# A nanobody meets a response regulatory domain

We start with a 123-residue nanobody sitting against a response regulatory domain-containing protein from Sphingobacteriaceae. Every structure and binding outcome here is a computed prediction, and none comes from an assay.

The target sequence: MQKISILAVGTNEKIMATILRLINQNPQWQGDIALSSETARALLLSANYNLILLGSGSDESKIRLILKDLGQNIPVVLHYGGGSGLLLCEINEALKPSSI

The starting nanobody: QVQLQESGGGLVQAGGSLRLSCAASGQTFSTYHMGWFRQAPGKEREFVALIWKDGDRTYYADSVQGRFTISRDNAETTVYLQMNSLKPEDTAVYYCAALAPRGYSGLSNNFYWGQGTQVTVSS

The binder covers a largely helical stretch of the target, Glu38 to Ser46. Its framework supplies Phe37, Phe47 and Trp113, while CDR2 gathers around target Leu45. In CDR3, Phe111 rests on the same helix, and Arg102 and Asn110 reach a strand at target Asp32.

Each mutant is built on the best design so far, the incumbent, and compared with it. All mutations are in the binder.

## 1. R102Y

Against the starting design, R102Y is predicted to make a far poorer binder. Arg102 hydrogen-bonds to target Ser5, Asp32 and the backbone of Asn48, and leans on Gln30. With tyrosine, no reliable pose emerges. A rigid ring probably suits this polar patch less well than a flexible, charged chain.

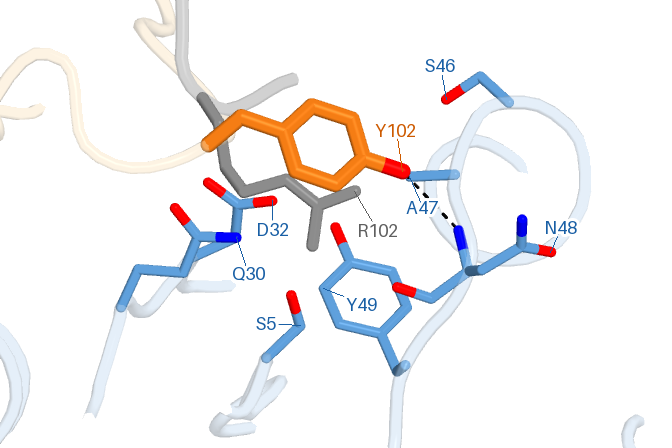
R102Y, with the old side chain gray, the new one orange, and target residues including Ser5, Gln30, Asp32 and Asn48 blue. Each close-up shows one of several predicted models, with close polar atoms joined by dashes; the description keeps to bonds found in a majority of the models.

## 2. Y59R and F111W

With Y59R and F111W, predicted binding suffers badly. In the incumbent, Tyr59 of CDR2 touches target Leu45, and Phe111 lies against target Thr39, Ala42 and Leu43. Tryptophan may be too bulky for that site, but the mutant cannot be placed with confidence and either change could be responsible.

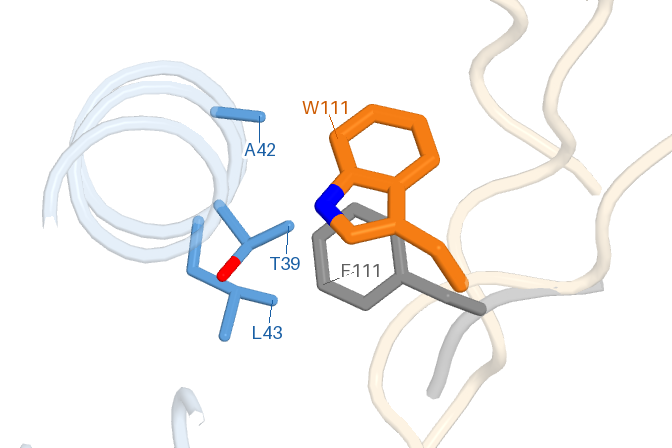
F111W laid onto the earlier pose, beside target Thr39, Ala42 and Leu43.

## 3. L99N and F111Y

L99N and F111Y together produce much looser modelled binding than the incumbent's. Both original CDR3 side chains touch target Ala42, and both replacements bring polar groups to a mostly nonpolar surface. Burying those groups could be costly, although we have no dependable pose to inspect.

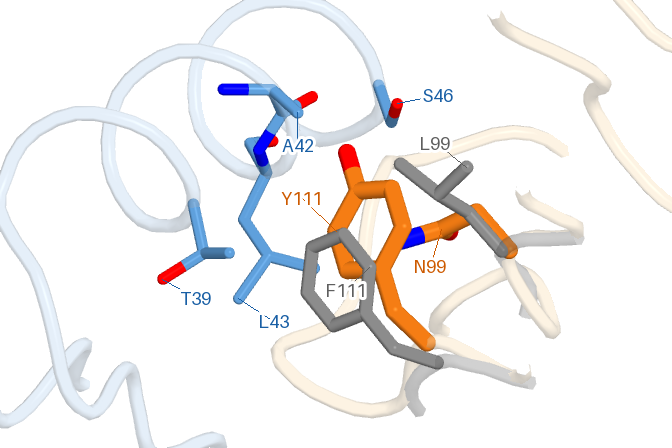
L99N and F111Y laid onto the earlier pose, with target Thr39, Ala42, Leu43 and Ser46.

## 4. Y59D and F111R

Next come Y59D and F111R, and the mutant is expected to bind far more loosely. Two aromatic rings on the target helix give way to charged groups, and the binder's position becomes uncertain. Lost hydrophobic packing is a plausible cause, at one site or both.

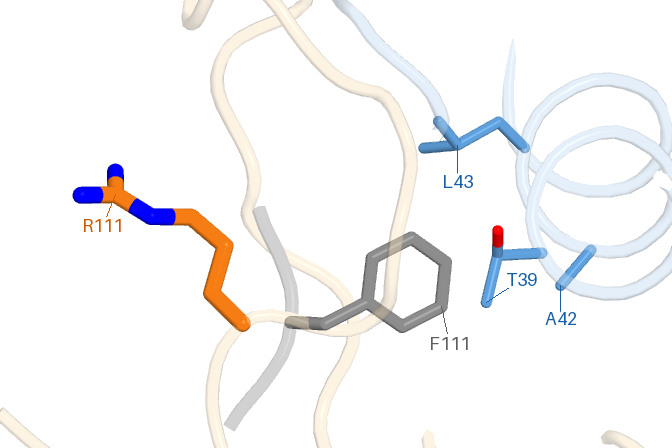
F111R overlaid on the earlier pose, near target Thr39, Ala42 and Leu43.

## 5. L107F and F111Y

The computed outcome of L107F and F111Y is a greatly destabilized complex. Binder Leu107 touches target Ala17 in the incumbent, but the new contacts cannot be read reliably. Every mutant so far that replaces Phe111 fares badly, which suggests a closely fitted ring, though each also carries a second mutation.

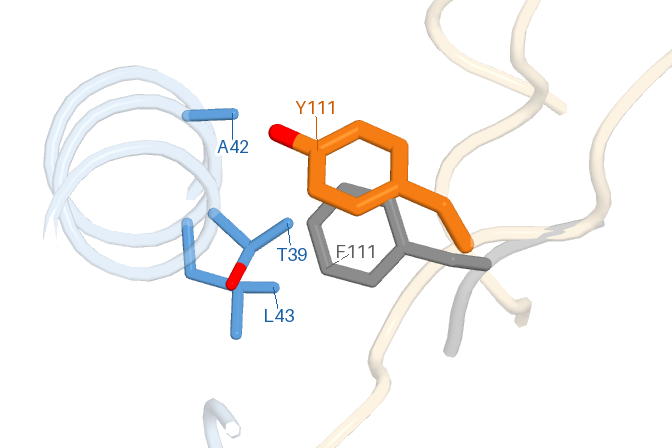
F111Y overlaid on the earlier pose, against target Thr39, Ala42 and Leu43.

## 6. W52Q and N110F

The prediction is that W52Q with N110F weakens binding sharply. Binder Trp52 hydrogen-bonds to the backbone of target Leu45, and binder Asn110 to target Asp32. The mutant has no convincing pose. Phenylalanine cannot make side-chain hydrogen bonds and glutamine offers less packing surface than tryptophan, so both may contribute.

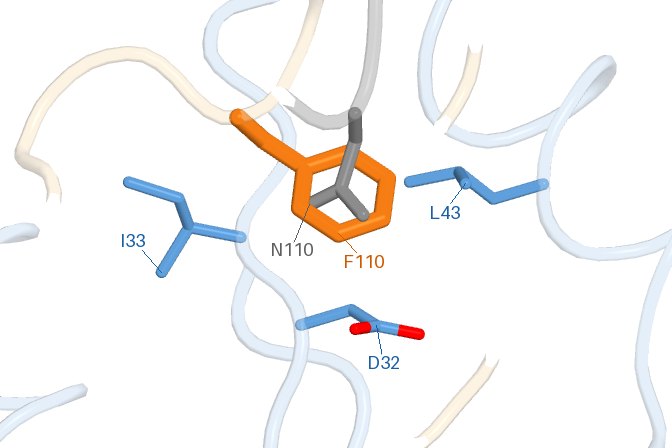
N110F beside target Asp32, Ile33 and Leu43.

## 7. H33N

Against the incumbent, H33N is predicted to give a better binder. In CDR1, His33 simply rests on target Ser46, whereas Asn33 hydrogen-bonds to it. The small amide seems a better partner for serine. Elsewhere, binder Trp52 trades its hydrogen bond to target Leu45 for packing, and binder Tyr59 reaches target Leu70. We carry H33N forward.

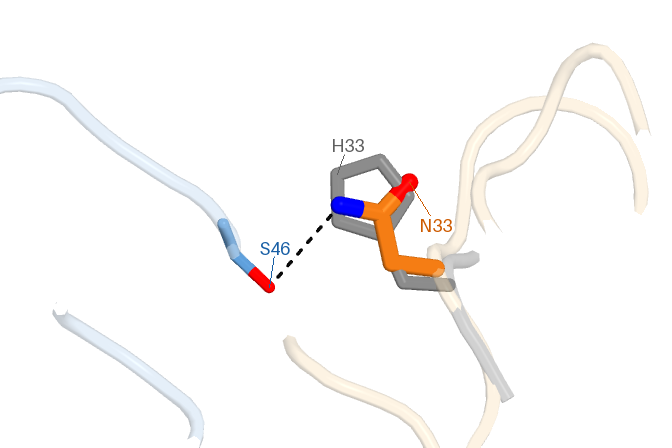
H33N next to target Ser46.

## 8. Y59R and R102N

With Y59R and R102N, modelled binding suffers. Arg59 keeps the contact with target Leu45 but loses Leu70. Asn102 still hydrogen-bonds to target Ser5 and, through its own backbone, to Asp32, but lacks the salt bridge that Arg102 makes with Asp32 in this incumbent. Those losses may outweigh some new packing on target Ser46 and Ala47.

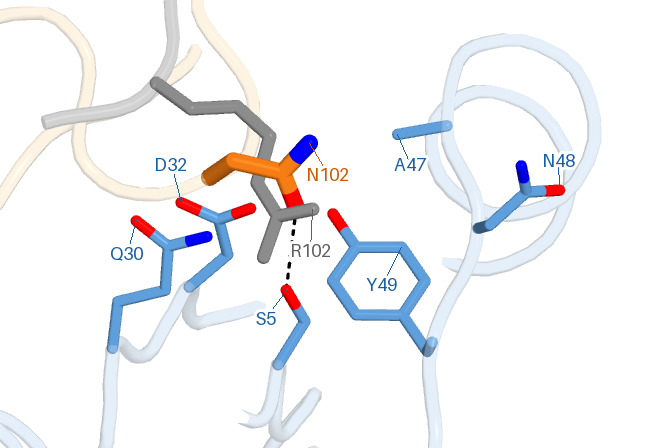
R102N among target Ser5, Gln30, Asp32 and Asn48.

## 9. Y59W and G106R

Y59W and G106R produce far looser predicted binding. Trp59 touches target Leu45 but not Leu70. Arg106 forms a salt bridge with target Asp32, where glycine has no lasting contact. Yet the binder shifts, and its Leu99 leaves target Leu43. A new charge pair apparently need not improve the interface as a whole.

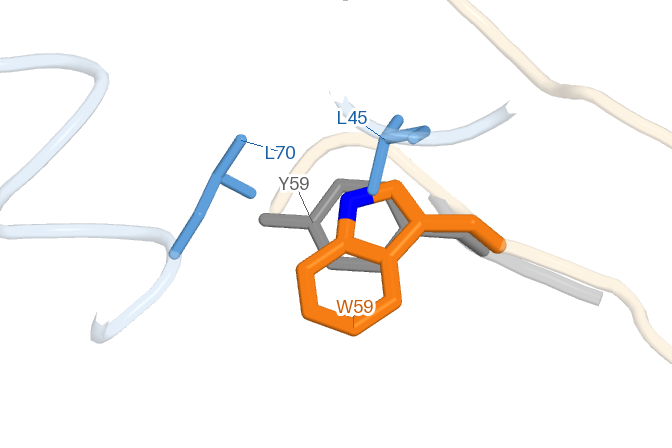
Y59W with target Leu45 and Leu70.

## 10. Y59I and R102L

Now consider Y59I and R102L, which give a much looser binder in the model. They remove the ring on target Leu45 and Leu70, along with the charge facing target Asp32, and no trustworthy pose results. Leucine's inability to replace arginine's polar bonds is a likely factor, though it is not isolated here.

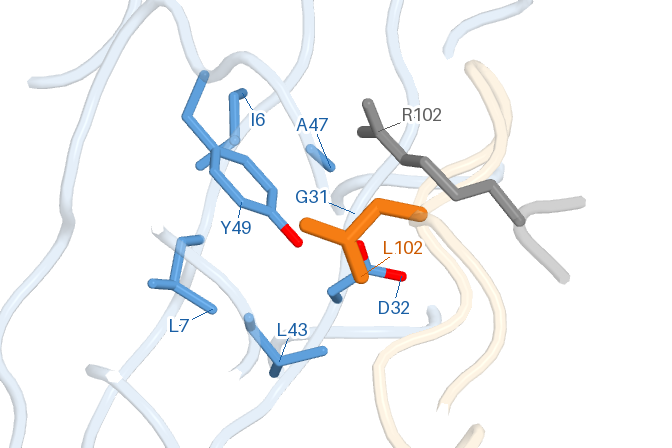
R102L laid onto the earlier pose, near target Gly31, Asp32, Leu43 and Tyr49.

## 11. N110Y

The predicted outcome of N110Y is a far less stable complex. Asn110 both touches and hydrogen-bonds to target Asp32, while Tyr110 finds no consistent partner. Binder Asn109 picks up contacts with target Asp32 and Leu43, evidently without compensating. This single mutation argues for a compact polar side chain at 110.

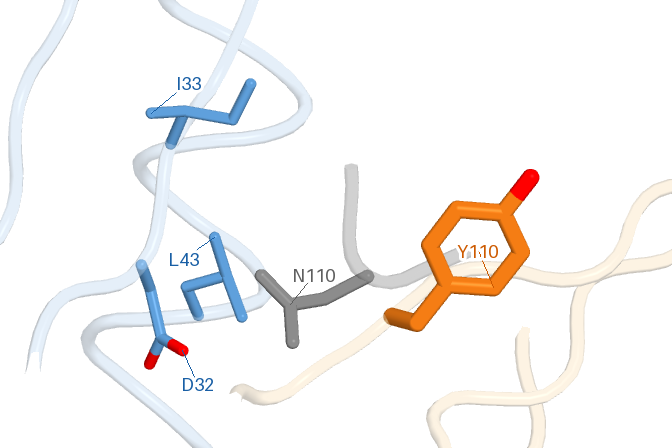
N110Y near target Asp32, Ile33 and Leu43.

## 12. Y104S

The expectation is that Y104S leaves binding about the same. Neither tyrosine nor serine engages the target steadily from this CDR3 position, so there seems little to gain or lose. The incumbent keeps Tyr104.

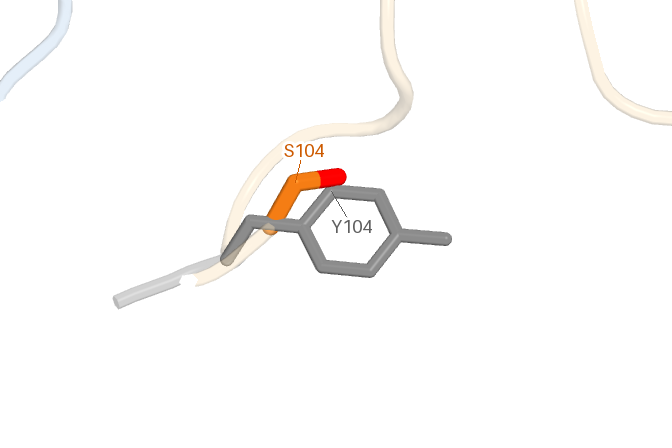
Y104S, with no target residue close enough to be drawn.

## 13. Y59N and L99I

Against the incumbent, Y59N and L99I are predicted to make a better binder. Asn59 gives up target Leu70, keeps Leu45 and adds a hydrogen bond to Arg41. Ile99 retains target Ala42 and Leu43 and also reaches Ser46, while nearby binder residues gain packing along the helix. The new polar bond, the reshaped hydrophobic side chain, or both could explain the gain. Both mutations join H33N.

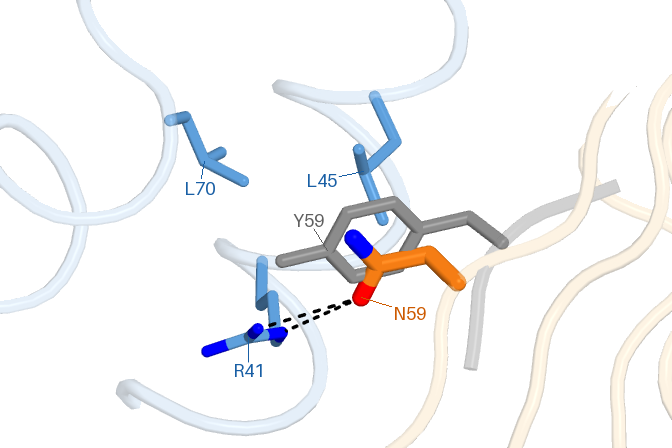
Y59N with target Arg41, Leu45 and Leu70.

## 14. G103I and L107S

With G103I and L107S, computed binding improves. Gly103 has no regular partner, but Ile103 lies across target Gln30, Gly31, Asp32 and Tyr49, and its backbone hydrogen-bonds to Asp32. Ser107 loses leucine's contact with target Ala17.

Their CDR3 neighbours adjust too. Arg102 moves its packing from target Gln30 to Leu20, and Tyr104 now touches target Ala47 and bonds to the backbone of Asn48. Fuller coverage of the strand plausibly helps, though the two mutations are not separated. We keep both.

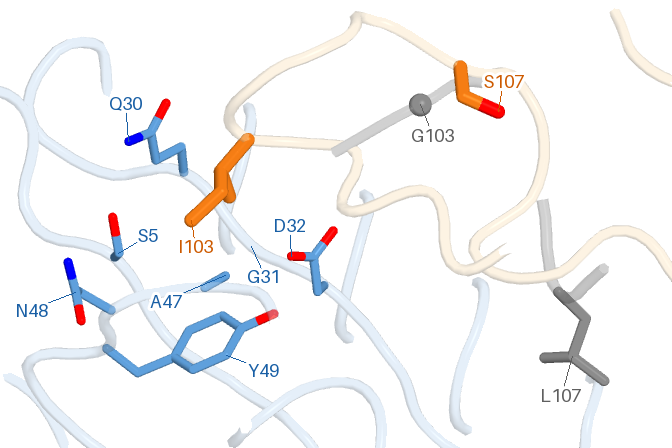
G103I and L107S, with the old binder laid onto the new pose, near target Gln30, Gly31, Asp32 and Tyr49.

## 15. L50F and F111V

L50F and F111V produce much looser predicted binding than the incumbent's. Phe50 touches target Ala42 and Leu45, just as leucine does. Val111, however, only grazes target Thr39 and loses Ala42 and Leu43, and binder Phe37 also loses helix contacts. This suggests that valine is too small, although Phe50 may share the blame.

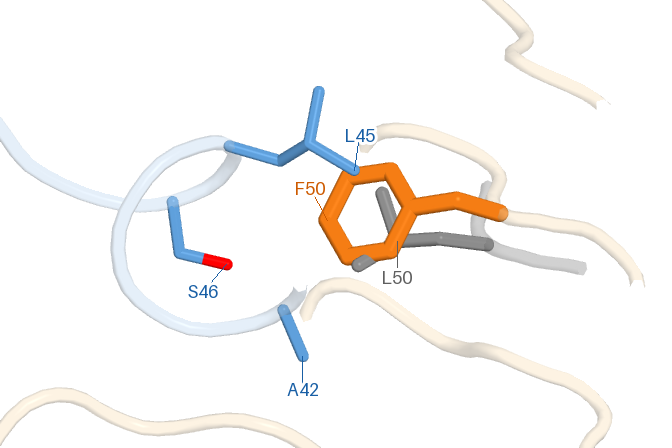
L50F beside target Ala42, Leu45 and Ser46.

## 16. R102L

Here we evaluate R102L alone, and the mutant is modelled as a far looser binder. Arg102 touches target Leu20 and bonds through its backbone to Asp32, while Leu102 holds no persistent contact. The pose moves, separating binder Asn59 from target Arg41 and binder Ile99 from target Ala42 and Leu43. Arginine appears to help seat the whole binder, though its own contacts here do not fully explain why.

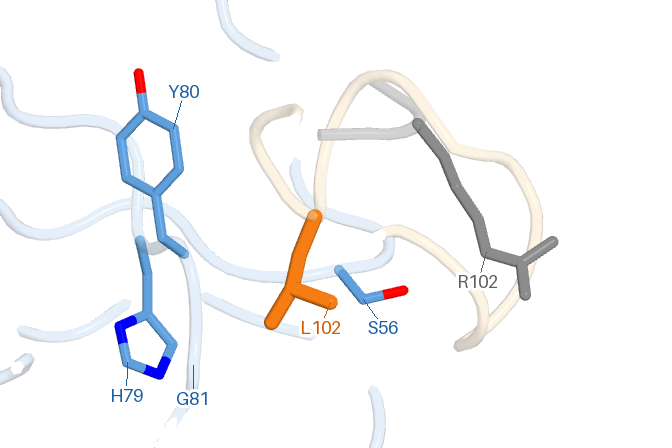
R102L, with the old binder laid onto the new pose, near target Ser56, His79, Tyr80 and Gly81.

## 17. N33H and I103G

The prediction for N33H and I103G, which restore two starting residues, is weaker binding. His33 still meets target Ser46, bonding to its backbone, but Gly103 only brushes target Asp32. Binder Arg102 regains bonds to target Ser5 and Asn48, while binder Asn59 and Ile99 lose helix contacts. Lost packing on the strand is a reasonable explanation, but either reversal may matter. The incumbent stands.

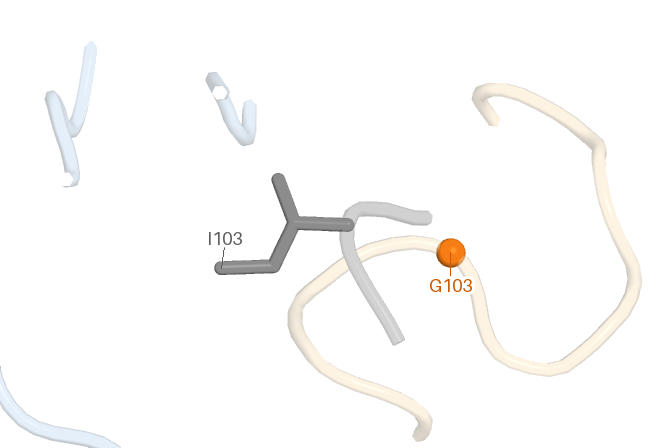
I103G, with the old binder laid onto the new pose and no target residue close enough to be drawn.

## What this target wants

The best design carries H33N, Y59N, L99I, G103I and L107S. It is predicted to bind far better than the start, with a confidently modelled interface.

Its sequence: QVQLQESGGGLVQAGGSLRLSCAASGQTFSTYNMGWFRQAPGKEREFVALIWKDGDRTNYADSVQGRFTISRDNAETTVYLQMNSLKPEDTAVYYCAAIAPRIYSGSSNNFYWGQGTQVTVSS

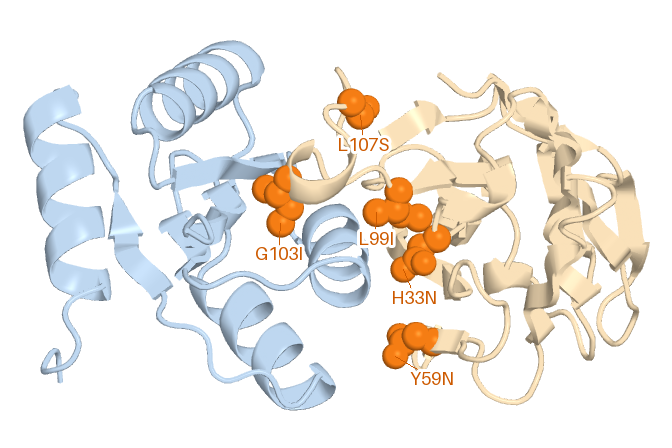
The final complex, with the target pale blue, the binder pale orange and the side chains that differ from the start as orange spheres.

On the target helix, the predictions favor fitted hydrophobic packing. Binder Phe37, Ile99, Pro101 and Phe111 cover target Thr39, Ala42 and Leu43, while binder Phe47, Leu50 and Trp52 surround target Leu45. Around this core they favor small amides, with binder Asn33, Asn59 and Asn110 bonding to target Ser46, Arg41 and Asp32 respectively. At the strand, they favor arginine at binder position 102 with isoleucine beside it at 103. Support for Asn59, Ile99 and Ile103 comes only from paired mutations.

The clearest things to avoid are tyrosine or leucine at 102 and an aromatic ring at 110. Replacing Phe111 also looks unfavorable, whether with something larger, smaller, more polar or charged, although it is never changed alone. Above all, the predictions favor new contacts that leave the binder seated on the helix.